Side-chain preferences of a minibinder against a Streptomyces ASPIC/UnbV domain-containing protein

The surface covered by the binder consists of several short strands, the loops around them and a small helical turn. It offers exposed backbone, a patch of leucine and tryptophan side chains, and a phenylalanine near the N-terminus. It belongs to an ASPIC/UnbV domain-containing protein from Streptomyces, and the sequence used here may represent a single domain. All structures and binding effects described below come from computation, and none is an experimental observation.

Target sequence: MGAGSFGQEHRLKAANSTWTRATLLTAGEFSGNQKWDLMVRWSDGELDNYVGTSASALGAEARIQNPNGLGTHNAVMTTGNFTADHRTDDLVVRWSDGETTMYADTGKNTLGTEQNLVPHA

Starting binder, 67 residues: DYEDRRAFKAAVVKLRRRLKAREGPLVRVQDIQVARDDNGDKFVQALVKLDGLSSIRSYPLSAFQNQ

Predicted complex (target, then binder):
């Protein structure tokens, strides 16, 4: 059964039950250290940034939001470069009611400046 | 940057197909995005779900590029 080449596989997290609760993930340059971070929304609304996540190792956790009800309504999460700083650090959230919010220049342990891109329906 | 997004999406399609062939049709793959190491080399990272467990796996982007 030929599956094609994978190249070298790294398990940043071995199979485990905890990461089944990670619902949305996006990568971005949130820390200003020239390395990309992994931003994770959890099923209880928690938001964590894994600072400096490399090809072979998950970065250190920096909590941005504790578990919270609003975060459970995050339907889509992505990262963009919409500001003049040329960093991919603008976190974009579409909520379950259709509202889209940008957190411009999100940092390693705090959300950036909130801007409402699309109001709820 | 959009060229990276296109290459990444194409690589995720191939990754999903190859993982299903290796680990079975019930594996689910949620792409994360491209990542870079300290040398600037690019990797595809994904949350891979099977049998009620999840793993985060990383593969060189070059493994999925057509030559």
């Amino acid at each position: 059964m030929g599956a094609g080449s994978f190249g070298q596989e790294h398990r940043l997290k071995a199979a485990n039950s905890t990461w089944t609760r990670a619902t949305l993930l996006t990568a971005g340059e949130f820390s200003g250290n020239q390395k990309w971070d992994l931003m994770v929304r959890w099923s209880d609304g928690e938001l964590d940034n894994y600072v400096g996540t490399s090809a072979s190792a998950l970065g250190a956790e920096a909590r941005i939001q504790n578990p919270n009800g609003l975060g459970t309504h995050n339907a889509v999460m992505t990262t963009g470069n919409f500001t003049a700083d040329h960093r991919t650090d603008d976190l974009v959230v579409r909520w379950s009611d259709g509202e889209t919010t940008m957190y411009a220049d999100t940092g390693k342990n705090t959300l950036g400046t909130e801007q409402n891109l699309v109001p709820h329906a | 940057d959009y060229e990276d997004r296109r290459a990444f999406k194409a690589a995720v399609v191939k990754l999903r197909r190859r993982l299903k062939a290796r680990e079975g049709p019930l594996v689910r793959v949620q792409d994360i995005q491209v990542a870079r190491d300290d040398n600037g080399d690019k990797f595809v990272q994904a949350l891979v779900k099977l049998d009620g467990l999840s793993s985060i796996r990383s593969y060189p982007l070059s493994a999925f590029q057509n030559q």

In the starting design, the binder's third strand pairs with the backbone of target H10, L12, K13 and N16. Its helices gather around target F6, while its first two strands reach target L25, A55 and their neighbours. Each variant is built on, and compared with, the highest-ranked design so far, called the template.

The first variant combines R18L in the first helix with R57T in the third strand, and predicted binding is much weaker. Binder R18 originally lies against target A3, G4 and F6 and hydrogen-bonds to the S5 backbone, which a leucine side chain cannot do. Binder R57 rests against the similarly charged target R11. The variant cannot be placed reliably, and the two effects cannot be separated.

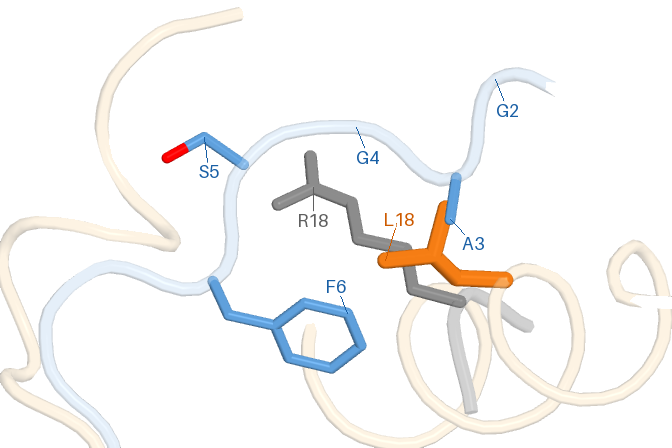
R18L overlaid on the template's pose near target A3, G4, S5 and F6, with the old side chain gray, the new one orange and target residues blue. Only one of the repeated predictions is pictured each time, with dashes for its possible hydrogen bonds; the discussion ignores those that don't recur across predictions.

I56L, in the third strand, ranks higher. Both side chains meet target L12, K13 and W19, and the backbone pairing is preserved, but leucine also reaches target L38. Branching farther from the backbone probably suits this hydrophobic patch. Nearby, binder L47 shifts from target L25 to W19, and binder Q45 loses its hydrogen bond to the target S54 backbone. I56L enters the template.

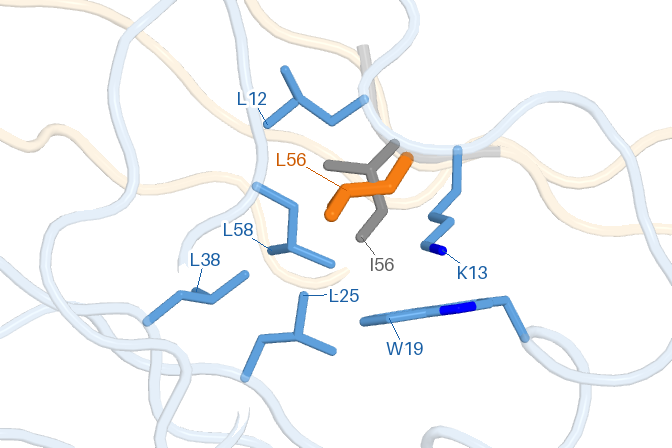
I56L among target L12, K13, W19, L25, L38 and L58.

With L47E and S58W together, the modelled interaction gets far weaker. Binder L47, in the second strand, contacts target W19 in the template, while binder S58 pairs with target H10 and fits against L12 and A55. A charge in nonpolar surroundings or a large ring in a small space could each be responsible, but no dependable structure is available to distinguish them.

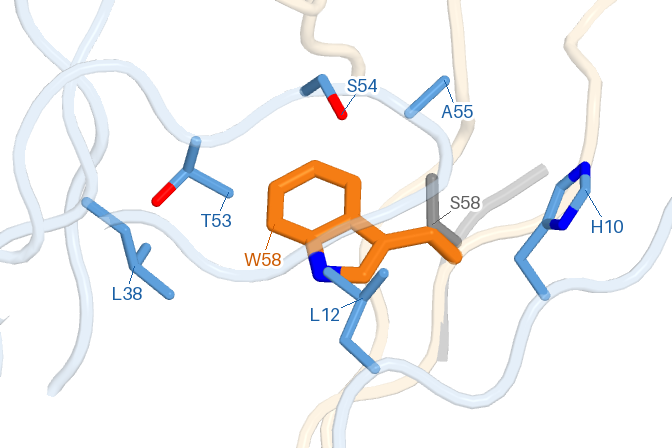
S58W overlaid on the template's pose near target H10, L12, L38 and A55.

The predicted effect of I32A with Q45V is positive. Binder Q45, in the second strand, only skims the target, whereas valine settles against target L38, plausibly extending the hydrophobic patch. In the first strand, I32 has no persistent contact in this template, and alanine just grazes target L25. Binder L56 also gains target L58. Both substitutions are carried forward, though neither can be credited alone.

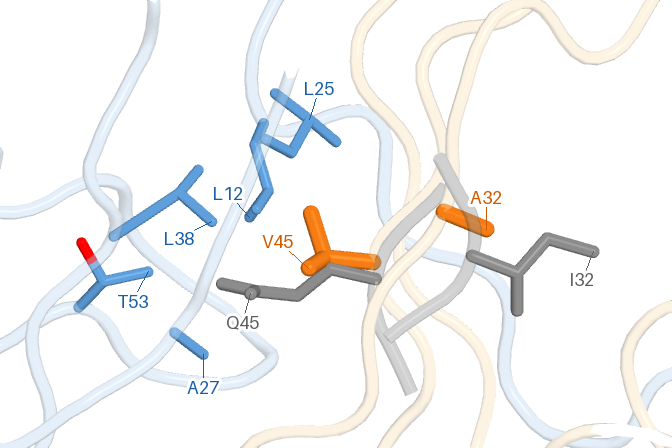
Q45V and I32A with target L12, L25, A27, L38 and T53.

K49R, in the second strand, leaves predicted binding essentially unchanged. Lysine hydrogen-bonds to the backbone of target T20, while arginine merely brushes that residue. The bond appears to contribute little, and the template keeps K49.

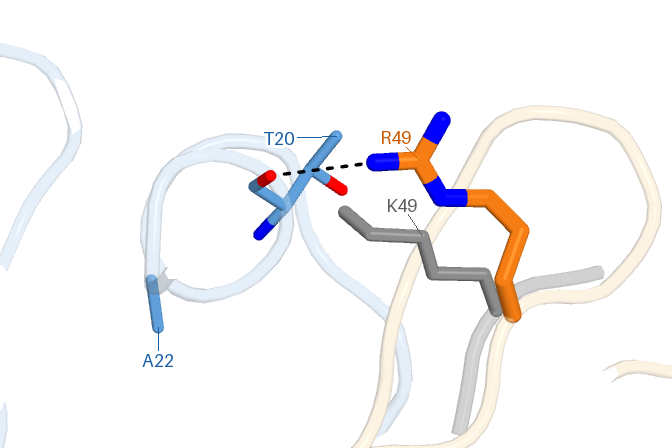
K49R beside target T20 and A22.

V34L ranks about level with the template and is not retained. Either side chain at this first-strand position makes only marginal contact with target A27, so the extra carbon probably finds little to bury against.

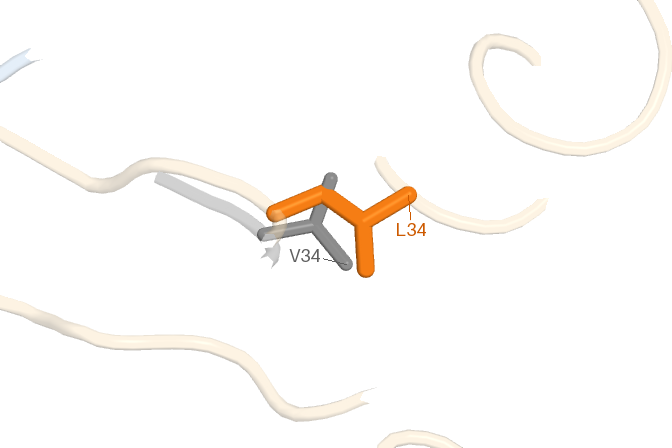
V34L, with no target residue near enough to be drawn.

For D31I, also in the first strand, the predicted effect is neutral. Aspartate touches target L24 and hydrogen-bonds to the L25 backbone, whereas isoleucine lies along T23, L24 and L25. The broader packing and new hydrogen bonds from binder Q33 and R36 may offset the lost bond. D31 stays.

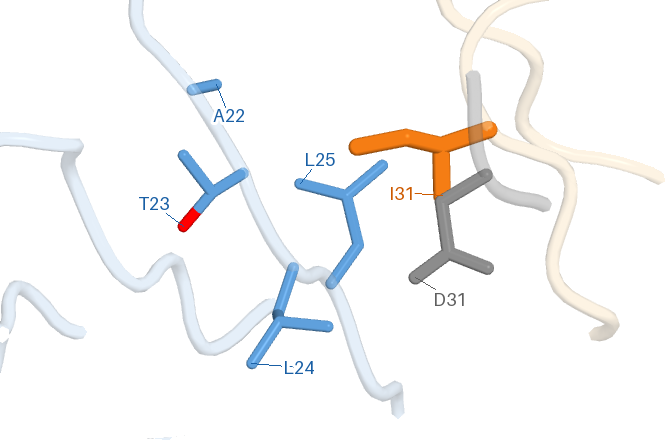
D31I alongside target A22, T23, L24 and L25.

Reversing a first-strand charge with R36D makes little difference to the ranking. Both residues lean against target W36, suggesting that this contact does not depend on the sign of the charge. The template is unchanged.

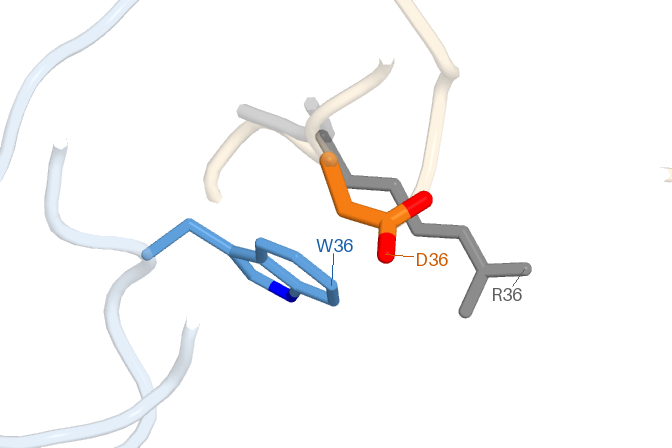
R36D next to target W36.

R22E, in the first helix, leaves the modelled interaction about as strong as before. Arginine contacts target F6 and forms a salt bridge with E9, but also sits near the positive R11. Glutamate exchanges these for hydrogen bonds to target S5. The gains and losses may cancel, and R22 remains.

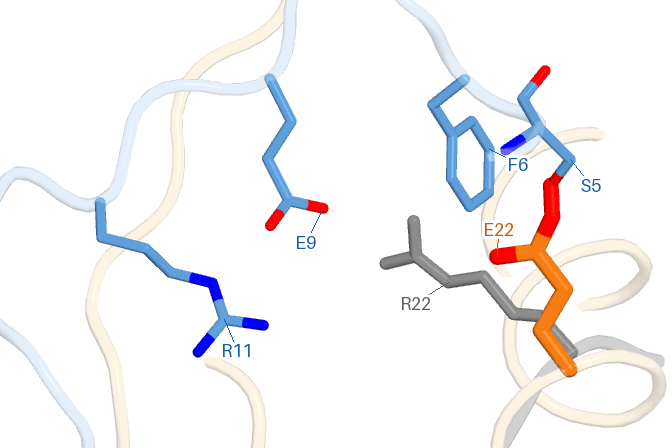
R22E near target S5, F6, E9 and R11.

Pairing D37A with L56F makes predicted binding weaker. Binder D37 has only a glancing contact with target W36, and alanine has no lasting one. Phenylalanine at 56 keeps leucine's partners and adds target L25, but binder S58 loses contact with target L12. The ring may crowd the paired strand, although a cost from D37A cannot be excluded.

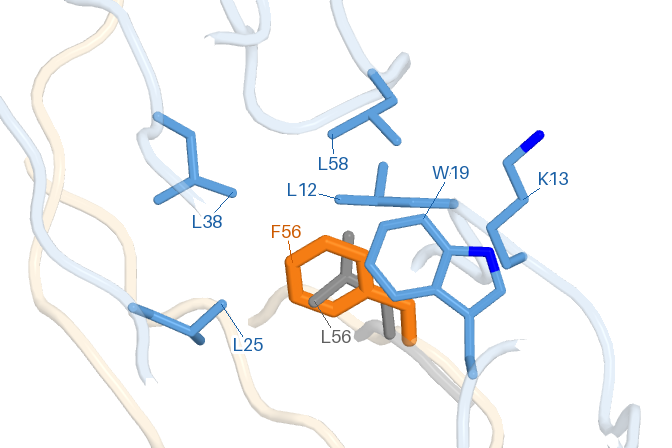
L56F among target L12, K13, W19, L25, L38 and L58.

The variant carrying L19F and A32L ranks far lower. In the template, L19 of the binder's first helix sits against target F6, and binder A32 lies at the edge of target L25. Both substitutions add bulk and could disturb the fit, but the complex is too uncertain to show whether either does.

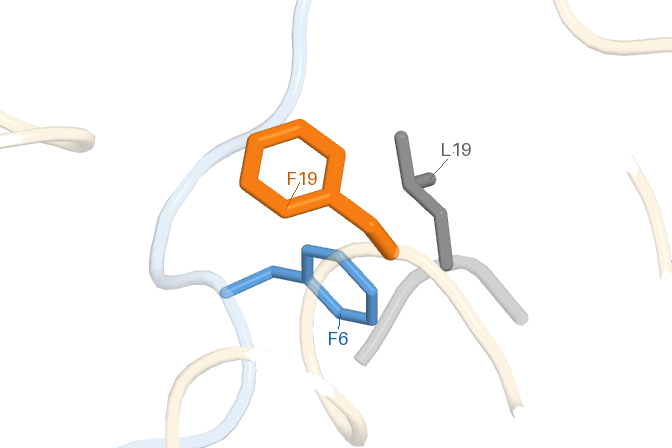
L19F overlaid on the template's pose beside target F6.

R22Y has no appreciable effect on predicted binding and is set aside. Tyrosine meets target A3 in place of F6 and E9, while binder E23 forms a salt bridge with target R11. Together with R22E, this suggests that the salt bridge from position 22 is dispensable.

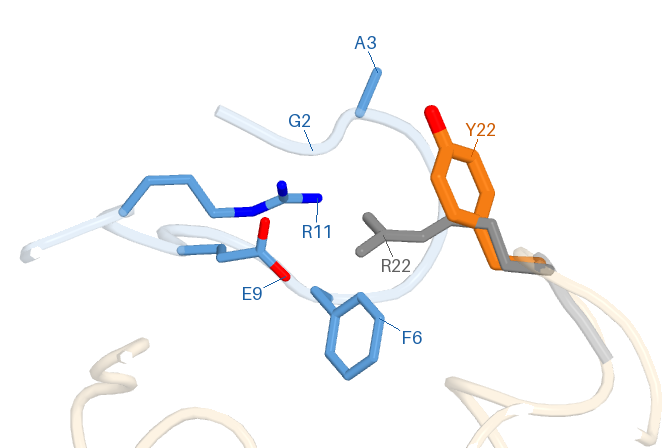
R22Y near target A3, F6, E9 and R11.

When L56I is combined with R57V, the modelled interaction gets weaker. Isoleucine gives up target L38 and L58. Valine still touches target E9 and R11, ending the like-charge approach to R11 but sacrificing the salt bridge that R57 makes with E9 in this template. The decline agrees with the earlier advantage of leucine at 56, leaving the effect of R57V unresolved.

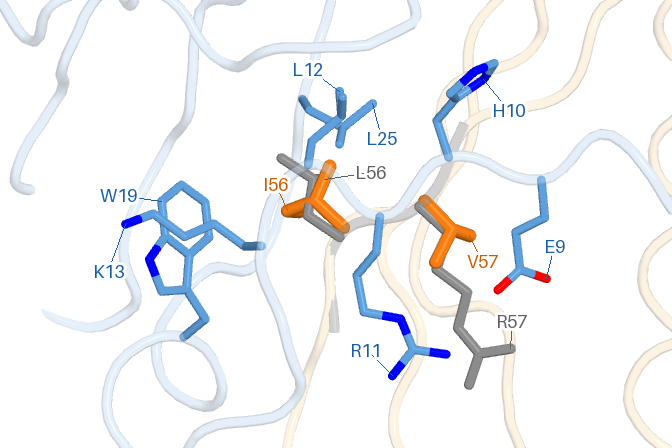
L56I and R57V with target E9, R11, L12, K13 and W19.

A32V alone has a strongly negative predicted effect. Alanine makes scant contact with target L25, and the valine variant has no reliable placement, so the contacts do not explain the result. Space may be tight in this template, but the starting design accommodates isoleucine here, so any size limit probably depends on the surrounding residues.

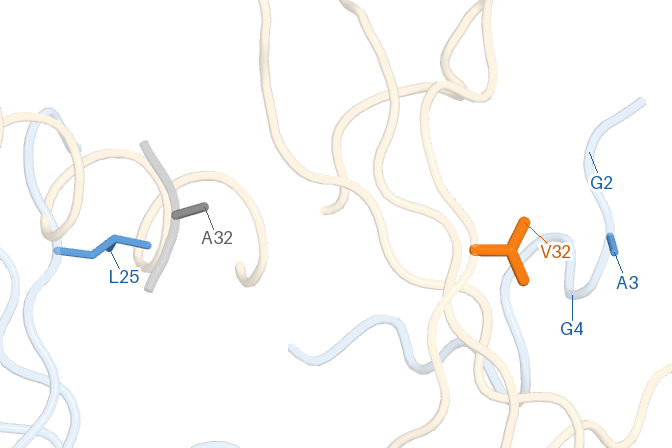
A32V overlaid on the template's pose near target G2, A3, G4 and L25.

With S54N, in the third strand, the ranking hardly moves. Asparagine preserves serine's backbone pairing with target N16 and adds hydrogen bonds to target W19 and T20. These may do no more than replace bonds to water, and serine is kept.

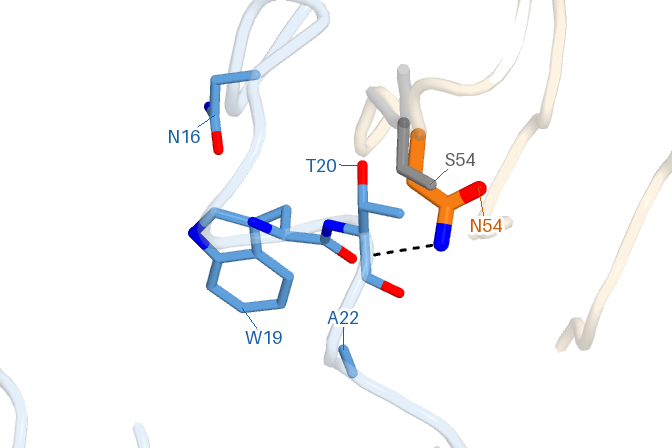
S54N beside target N16, W19, T20 and A22.

Predicted binding is stronger with Q33A. Glutamine at this first-strand position lies against target T26 and A27, whereas alanine meets L25 and T26, and binder L47 gains target T23. A small nonpolar side chain probably lets the binder's sheet sit more snugly on this target strand. Q33A joins the template.

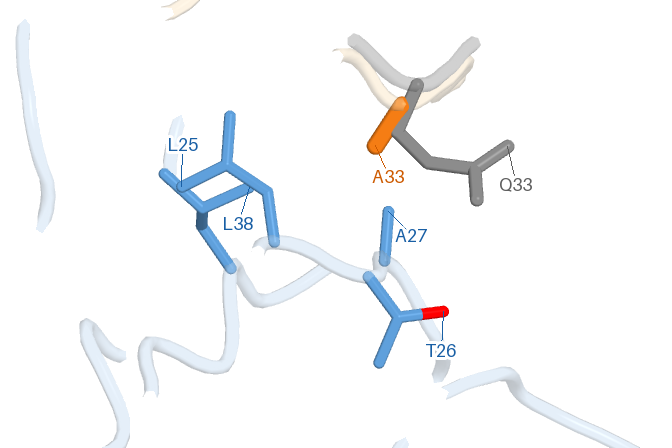
Q33A with target L25, T26, A27 and L38.

A32V together with L56I ranks far below the new template. Valine, like alanine, only grazes target L25, while isoleucine loses the contacts that leucine now makes with target L25, L38 and L58. Each residue is disfavoured in an earlier single comparison, so both probably contribute.

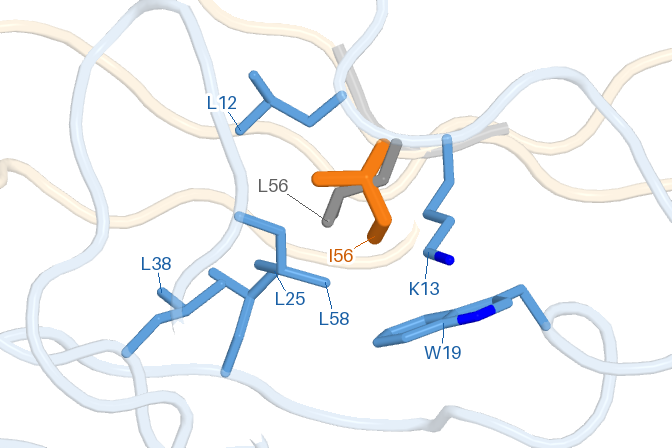
L56I among target L12, K13, W19, L25, L38 and L58.

Y59V, in the third strand, makes the modelled interaction much weaker. Tyrosine lies against target F6 and E9 and hydrogen-bonds to E9. Valine has neither the reach nor the hydroxyl for this, a likely cause of the decline, although the variant yields no trustworthy arrangement to confirm it.

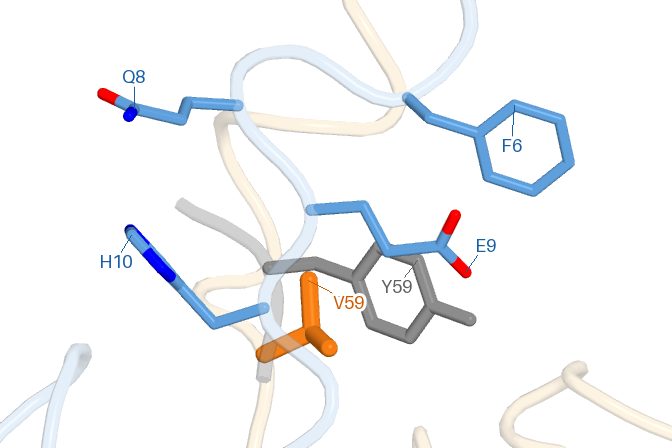
Y59V overlaid on the template's pose near target F6, Q8, E9 and H10.

The best design in the series carries I32A, Q33A, Q45V and I56L, and it ranks far higher than the starting binder, with a confidently predicted interface.

Final binder: DYEDRRAFKAAVVKLRRRLKAREGPLVRVQDAAVARDDNGDKFVVALVKLDGLSSLRSYPLSAFQNQ

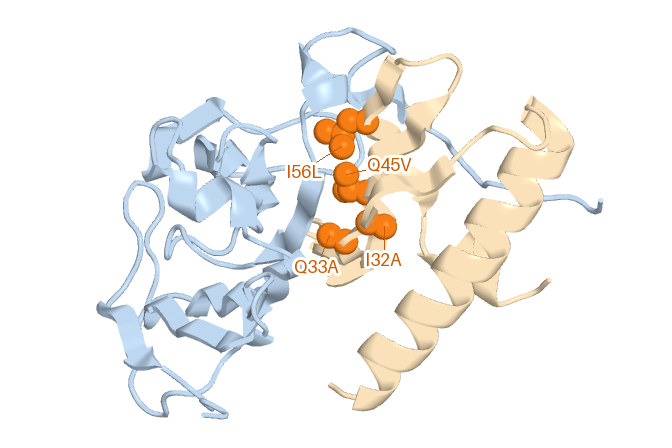
The final complex, with the target pale blue, the binder pale orange and the side chains that differ from the start as orange spheres.

Against this target, the predictions favour a binder whose third strand pairs with the target backbone and presents leucine at 56 to the patch of target L12, W19, L25, L38 and L58. They also favour tyrosine at binder position 59, beside target F6 and E9, and alanine at 32 and 33, near target L25. Valine at 45 adds a nonpolar contact with target L38, though its benefit is seen only alongside I32A. Binder R18 and L19 around target F6, a hydrophobic residue at 47 and a small one at 58 seem worth preserving, on the evidence of paired substitutions alone.

The clearest choices to avoid are valine at 32 or 59 and isoleucine at 56. Larger aromatic residues at 19, 56 or 58 and a negative charge at 47 are also suspect. Binder positions 22, 31, 34, 36, 49 and 54 tolerate the replacements examined without a predicted gain. Overall, the predictions favour closely fitted nonpolar side chains over added bulk or extra hydrogen bonds at the margins.